Scientist: How does a nanobody grip a site that mixes greasy helical side chains with an exposed strand edge and charges of both signs? That is the problem posed by this UPF0033 domain-containing protein from Methanoculleus.

The target sequence is: MYADLTADCIGACEAPMLIVKEMFGRLKKGQVLQVETDKPGVVQDVTSWAESQGFSIEEQLKNAGVTTLYIRKTAEWSEEQEKTVQTAEQRR

The starting nanobody is: QVQLVESGGGLVQAGGSLRLSCAASGAIDSLYTMTWFRQAPGKEREFVAAVDLEYGILTYLPSVKGRFTISRDNAKNTVYLQMSSLKPEDTAVYYCGGARIRIALRPEEVDYWGQGTQVTVSS

Predicted structure:
């Protein structure tokens, strides 16, 4: 499936949710984020959060211990605006 | 304040591999992310890959995912782009970037640039 952005949290990746949320803030409504991870906790965190925002899990594939999620930004949301402000305030 | 120096570019046959390096020096503690962009003749500079320096999350241009791998060596403050299964359409000048923002997907979001290294893929 086509994706507009990708995030890879395989191996030595930690605590991806801040980055995943920020990536959704960069997407336009209707665009797709691909998330790949070998961590079941990340799959659960990402899918639970996406569902709480009303985003659509378009595909979930598992191959050789890696789960690939395709998540469509189906709604505008206050976290997108919040992430934009947080990103601007976190410039070093 | 941050200097970035790319190396490893060259001429390679289609299907071949190259490994690009980007050595960072100076005020590197100010960076959230290191990135690779590329620019083909007549085209705009395009995001290729990035690594978040705190959490290790990797981001890729979808068309290169599975063929290119970004990695880093913290001891040397160096980021690599391993390119495999190269295609003629990968021909471009590859630029290393450093950003003081966590997600830098557009050129204007990058704070520091290297001078670029040419990659040419012949058929």
């Amino acid at each position: 499936m086509y994706a507009d952005l990708t995030a890879d949290c395989i191996g030595a990746c930690e605590a991806p949710m801040l980055i995943v949320k920020e990536m959704f803030g960069r997407l336009k409504k209707g665009q797709v984020l691909q998330v790949e991870t070998d961590k079941p906790g990340v799959v659960q965190d990402v899918t639970s959060w996406a569902e709480s925002q009303g985003f659509s899990i378009e595909e979930q594939l598992k191959n050789a211990g890696v789960t690939t999620l395709y998540i469509r930004k189906t709604a505008e949301w206050s976290e997108e605006q919040e992430k934009t402000v947080q990103t601007a305030e976190q410039r070093r | 304040q941050v200097q970035l120096v790319e190396s490893g570019g060259g001429l390679v046959q289609a299907g071949g591999s190259l490994r690009l390096s980007c050595a960072a020096s100076g005020a590197i503690d100010s960076l959230y992310t290191m990135t690779w962009f590329r620019q083909a003749p007549g085209k705009e500079r395009e995001f290729v890959a990035a690594v978040d320096l705190e959490y290790g999350i990797l981001t890729y241009l979808p068309s290169v995912k599975g063929r290119f791998t970004i990695s880093r060596d913290n001891a040397k403050n160096t980021v690599y782009l391993q390119m495999s299964s190269l295609k003629p359409e990968d021909t471009a000048v590859y630029y290393c970037g450093g950003a003081r923002i966590r997600i830098a997907l557009r050129p204007e979001e990058v704070d520091y640039w290297g001078q670029g290294t040419q990659v040419t893929v012949s058929s």

Residues are numbered sequentially along each chain, without an antibody numbering scheme.

Colleague: The structures here are predictions, and every effect on binding is computed from them, not measured. In the starting model, the binder's CDR2 runs alongside target Asp8 and reaches the helix carrying Ile19 and Met23. CDR3 lies across that helix, and both CDR1 and CDR3 touch the target's C-terminal tail. Each step is compared with the reference, meaning the best design so far.

Scientist: What does Leu105Phe do in the binder's CDR3?

Colleague: It is disfavored by the calculation. Leu105 rests against target Leu5, but with phenylalanine the complex has no reliable pose, so the new contacts are unknown. A rigid ring may fit this spot less well than a branched aliphatic chain.

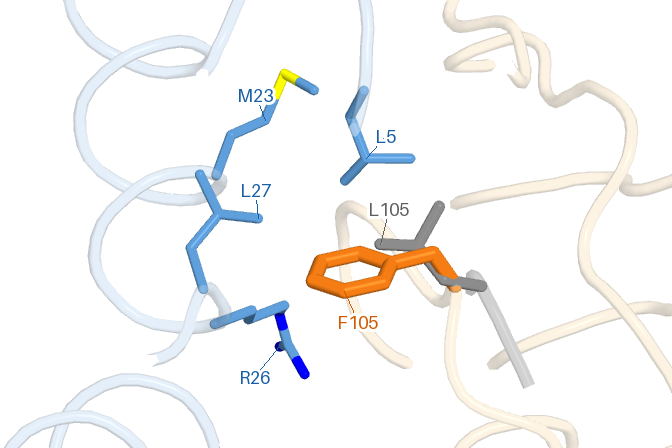
Leu105Phe near target Leu5, Met23, Arg26 and Leu27, with the old side chain in gray, the new one in orange and target residues in blue. Dashes in these pictures mark polar contacts in a single prediction; only those that persist from model to model count as bonds in the text.

Scientist: And Ile103Phe, in the same loop?

Colleague: That variant is far less likely to bind, by the model. Ile103 lies against target Glu22 and Arg26, and its backbone hydrogen-bonds to Arg26. Phenylalanine leaves the placement uncertain, perhaps because its bulk keeps the loop from sitting close to the helix.

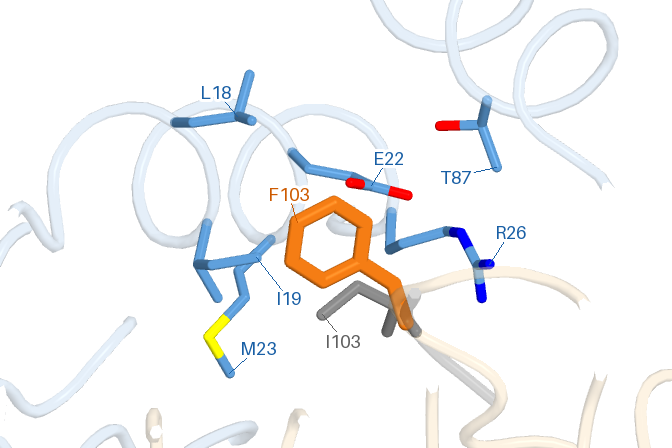
Ile103Phe, laid onto the earlier design's pose, with target Ile19, Glu22, Met23 and Arg26.

Scientist: What about Leu58Lys in CDR2?

Colleague: It is expected to enhance affinity greatly, and it becomes the reference. Leu58 pairs its backbone with that of target Asp8 and leans its side chain on the same residue. Lysine keeps the pairing without the packing. A positive side chain plausibly suits an acidic neighbor better, although no salt bridge appears. The gain comes even as binder Asp29, Leu31 and Arg100 lose backbone hydrogen bonds to target Arg92.

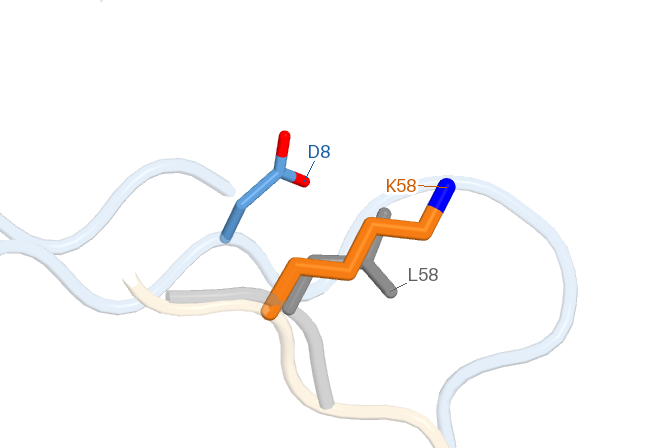
Leu58Lys beside target Asp8.

Scientist: How does Ile103Val compare?

Colleague: Predicted affinity is essentially unchanged, so isoleucine stays. Both residues nestle against target Glu22, Met23 and Arg26 and make the backbone hydrogen bond to Arg26. Given the phenylalanine result, a compact, branched side chain seems to be what fits here.

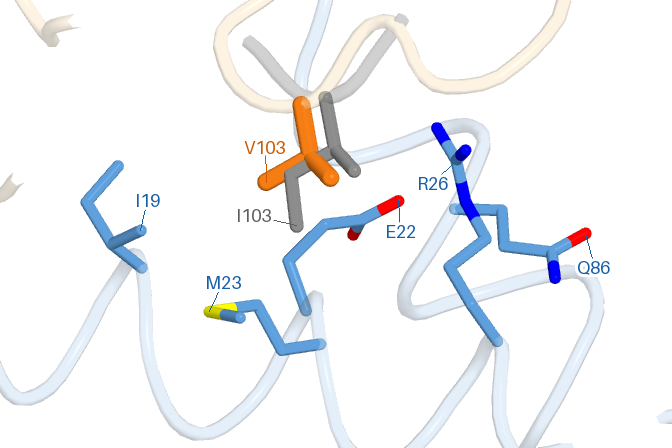
Ile103Val with target Ile19, Glu22, Met23 and Arg26.

Scientist: What happens with Ser30Gln in CDR1?

Colleague: The calculation is indifferent, and the reference stands. Ser30 only grazes target Arg92, and the longer glutamine finds no lasting partner, so there seems to be little at stake at this position.

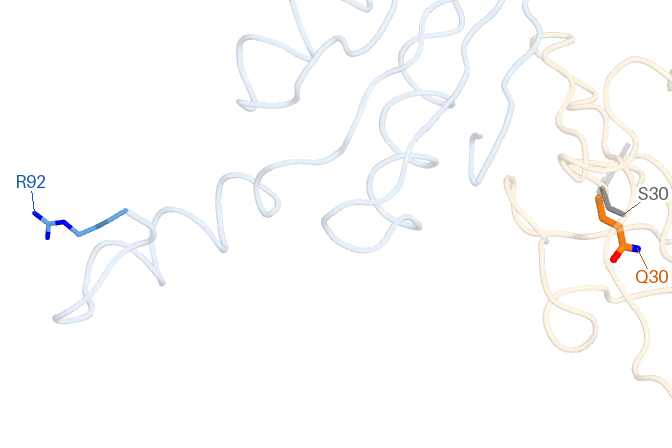
Ser30Gln near target Arg92.

Scientist: And Asp111Glu, toward the end of CDR3?

Colleague: This swap is expected to reduce affinity. In the reference, Asp111 just brushes target Arg91, while glutamate has no consistent contact with the target. The charge is the same, and losing so faint a contact doesn't readily explain the result.

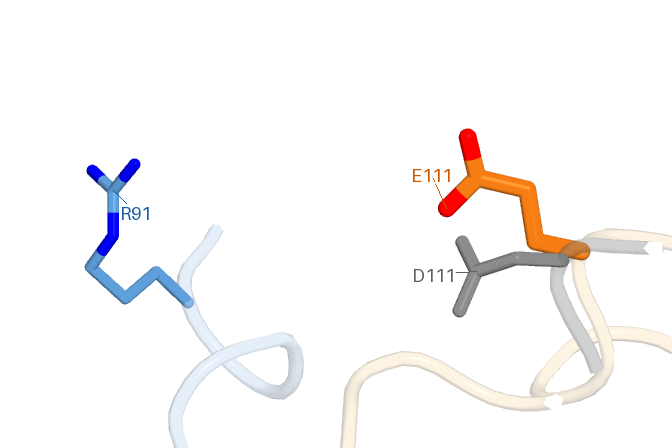
Asp111Glu near target Arg91.

Scientist: Where does Arg102Phe, also in CDR3, leave the design?

Colleague: It is strongly disfavored by the calculation. Arg102 lies across target Leu18 and Ile19, whereas the phenylalanine variant has no dependable pose. Hydrophobic neighbors might seem to invite a ring, but arginine can offer them a flexible hydrocarbon stem while keeping its charged tip in water. That combination may be what is lost.

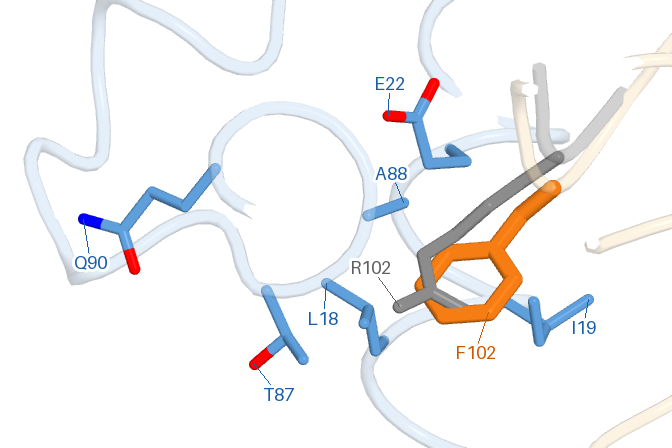
Arg102Phe with target Leu18, Ile19, Glu22, Thr87 and Ala88.

Scientist: What does the model make of Lys58Pro in CDR2?

Colleague: Binding is predicted to become much less likely. Lys58 is hydrogen-bonded to target Asp8, main chain to main chain, and with proline the model cannot settle on a complex. Proline has no amide hydrogen and restricts the backbone, so it probably disrupts this strand-like pairing. It also removes the positive charge.

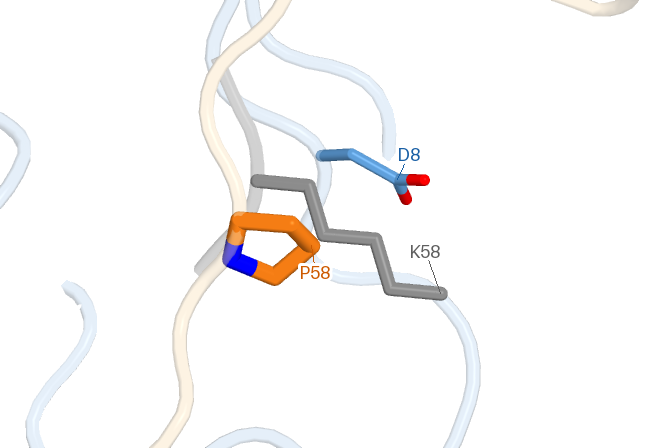
Lys58Pro beside target Asp8.

Scientist: What of Glu54Tyr, earlier in that loop?

Colleague: The calculation disfavors it. Neither residue keeps a steady hold on the target, yet binder Tyr55 loses its packing on target Ile19, and binder Leu105 loses its packing on target Arg26. The effect may be indirect, through loop shape or overall charge.

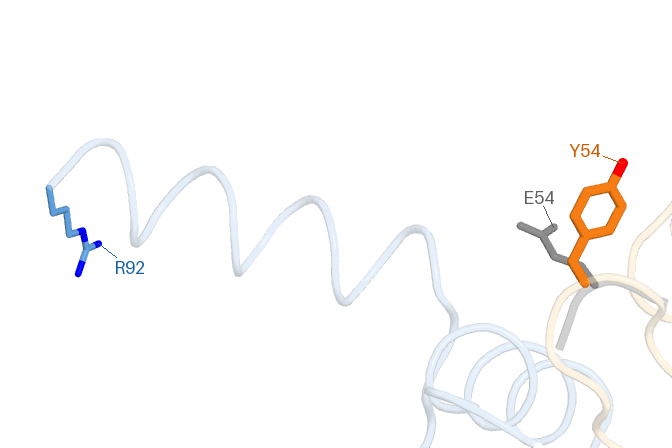
Glu54Tyr with target Arg92.

Scientist: And Asp52Asn, at the start of CDR2?

Colleague: That is favored by the calculation, and it joins Lys58 in the reference. Aspartate and asparagine both sit against target Ile19. They are nearly the same shape, but a neutral amide should be cheaper to shield from water beside a hydrocarbon than a carboxylate is. Farther away, binder Asp29 and Arg100 regain their backbone hydrogen bonds to target Arg92, and binder Ile101 now touches target Glu89.

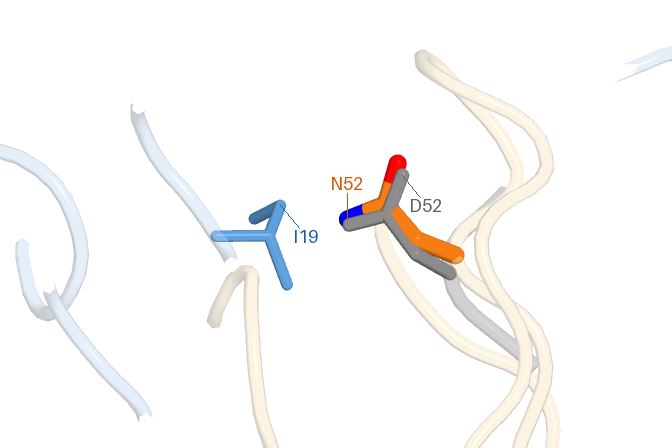
Asp52Asn beside target Ile19.

Scientist: How does Arg100Lys fare in CDR3?

Colleague: It is about as likely to bind as the reference, by the model, and is not kept. Arg100 pairs its backbone with target Arg92 but sits close to the like charge of Arg91. Lysine stays in touch with neither. Binder Asp29 and Tyr32 also lose contacts with Arg92, while binder Thr59 gains a hydrogen bond to the backbone of target Thr6. Either these changes offset one another or the tail contributes little.

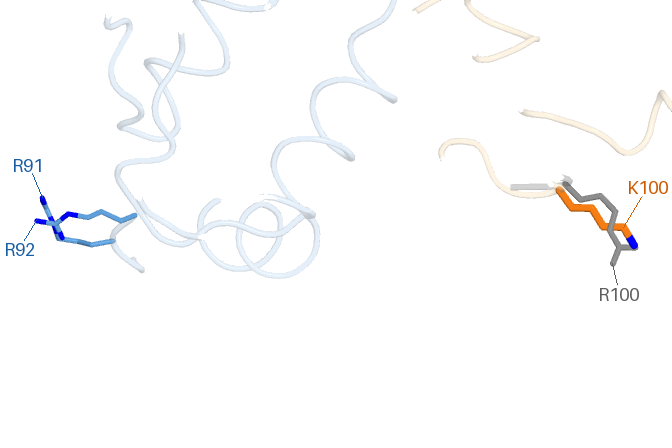
Arg100Lys near target Arg91 and Arg92.

Scientist: What follows from Asp29Asn in CDR1?

Colleague: No real change in affinity is expected, so aspartate remains. Both residues hydrogen-bond to target Arg92 through their backbone, which needs no particular side chain. The same chemical swap is favored at position 52, so its value appears to depend on the surroundings.

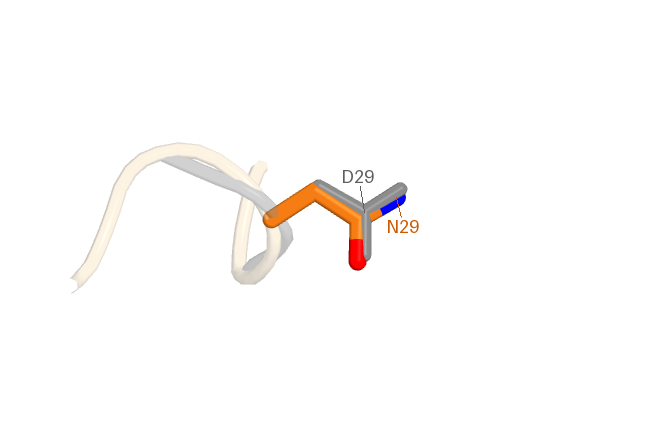
Asp29Asn, with no target residue close enough to be drawn.

Scientist: What about Leu105Tyr in CDR3?

Colleague: The model makes this variant less likely to bind. Tyrosine rests on target Leu5 and Arg26, as leucine does in the reference. Elsewhere, binder Ile101 stops packing on target Arg91, binder Arg100 moves away from that charge, and binder Arg102 loses a hydrogen bond to the backbone of target Thr87. The bond from binder Thr59 to target Thr6 appears. With phenylalanine also disfavored, a plausible reading is that a ring here unsettles the loop.

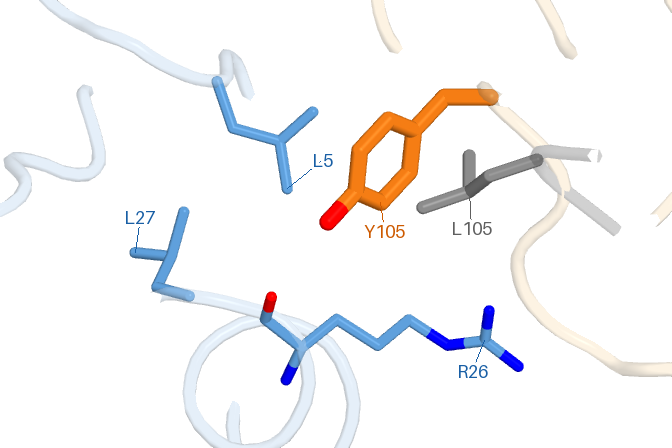
Leu105Tyr with target Leu5, Arg26 and Leu27.

Scientist: And Arg102Trp?

Colleague: A drop in affinity is predicted. In this reference, Arg102 touches target Leu18, Ile19 and Ala88 and hydrogen-bonds to the backbone of Thr87 and Ala88. Tryptophan retains only the packing on Leu18 and Ile19. Binder Asp29, Tyr32 and Arg100 lose hydrogen bonds to target Arg92, though binder Thr59 gains its bond to target Thr6. Neither aromatic residue tried matches arginine, which suggests that its flexibility or polar tip matters.

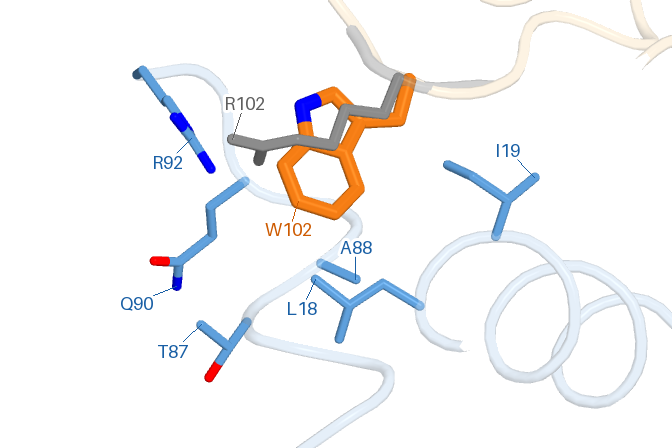
Arg102Trp with target Leu18, Ile19, Thr87, Ala88 and Arg92.

Scientist: What does Ile57Val do in CDR2?

Colleague: It is expected to enhance affinity, and it is carried into the reference. Valine fits against target Ala7, Cys13, Pro16 and Ile19, just as isoleucine does. Binder Thr59 gains the hydrogen bond to the backbone of target Thr6, while binder Arg102 loses its bond to target Thr87. Shedding a methyl group may let the loop sit more snugly. The Thr59 bond also turns up in neutral and disfavored variants, so it is not a sufficient explanation.

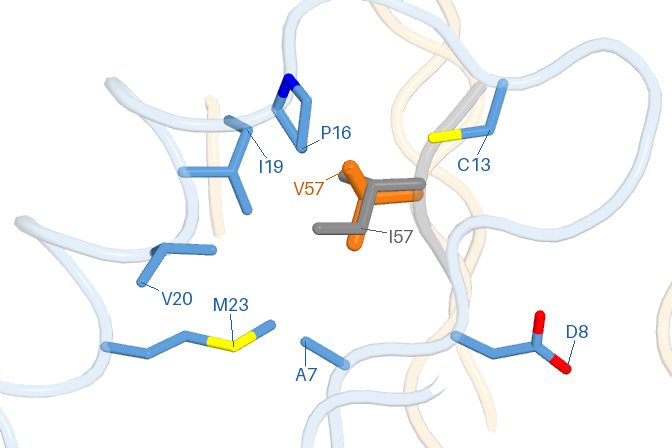
Ile57Val among target Ala7, Cys13, Pro16 and Ile19.

Scientist: And Tyr55Val, nearby?

Colleague: It is neither favored nor disfavored by the calculation, and tyrosine stays. Tyr55 pairs its backbone with target Glu14 and lays its ring on Leu18 and Ile19. Valine keeps only the pairing, which suggests the ring's packing adds little.

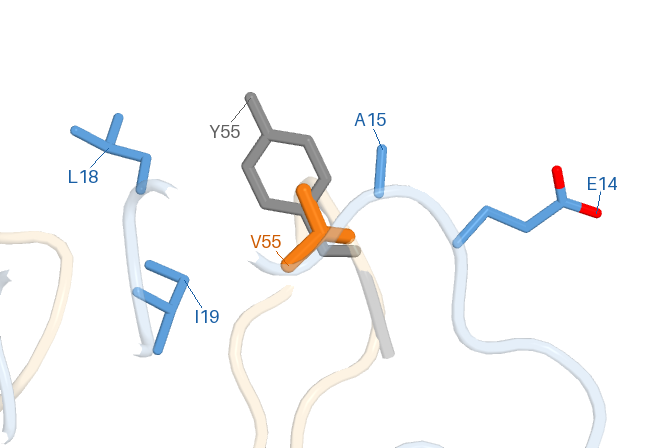
Tyr55Val with target Glu14, Ala15, Leu18 and Ile19.

Scientist: Which design comes out best overall?

Colleague: The one carrying Asp52Asn/Ile57Val/Leu58Lys, all in CDR2. It is far more likely to bind than the starting nanobody, by the model, and its interface is predicted with confidence.

Its sequence is: QVQLVESGGGLVQAGGSLRLSCAASGAIDSLYTMTWFRQAPGKEREFVAAVNLEYGVKTYLPSVKGRFTISRDNAKNTVYLQMSSLKPEDTAVYYCGGARIRIALRPEEVDYWGQGTQVTVSS

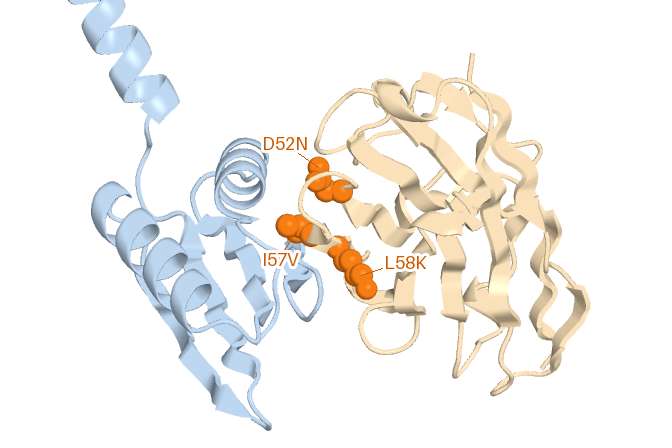
The whole final complex, with the target in pale blue, the binder in pale orange and the side chains at 52, 57 and 58 as orange spheres.

Scientist: So what does this target want from a binder?

Colleague: The predictions favor a CDR2 that meets the target's backbone, with binder position 58 pairing to Asp8, 55 to Glu14, and Thr59 to Thr6. They prefer lysine at 58, a small branched valine at 57, and neutral asparagine at 52 beside target Ile19. The binder's framework also takes part, with Tyr60 bonding to target Thr6 and Lys65 forming a salt bridge with target Glu36, though neither is varied here.

In CDR3, they favor arginine at 102 across target Leu18 and Ile19, isoleucine or valine at 103 against the helix, and leucine at 105 on target Leu5. Binder Glu109, also untested, forms a salt bridge with target Arg26. Contacts with the target's tail come and go without tracking the outcome, so they are a poor guide. The calculation argues against proline at 58, tyrosine at 54, glutamate at 111, and the aromatic rings tried at 102, 103 and 105.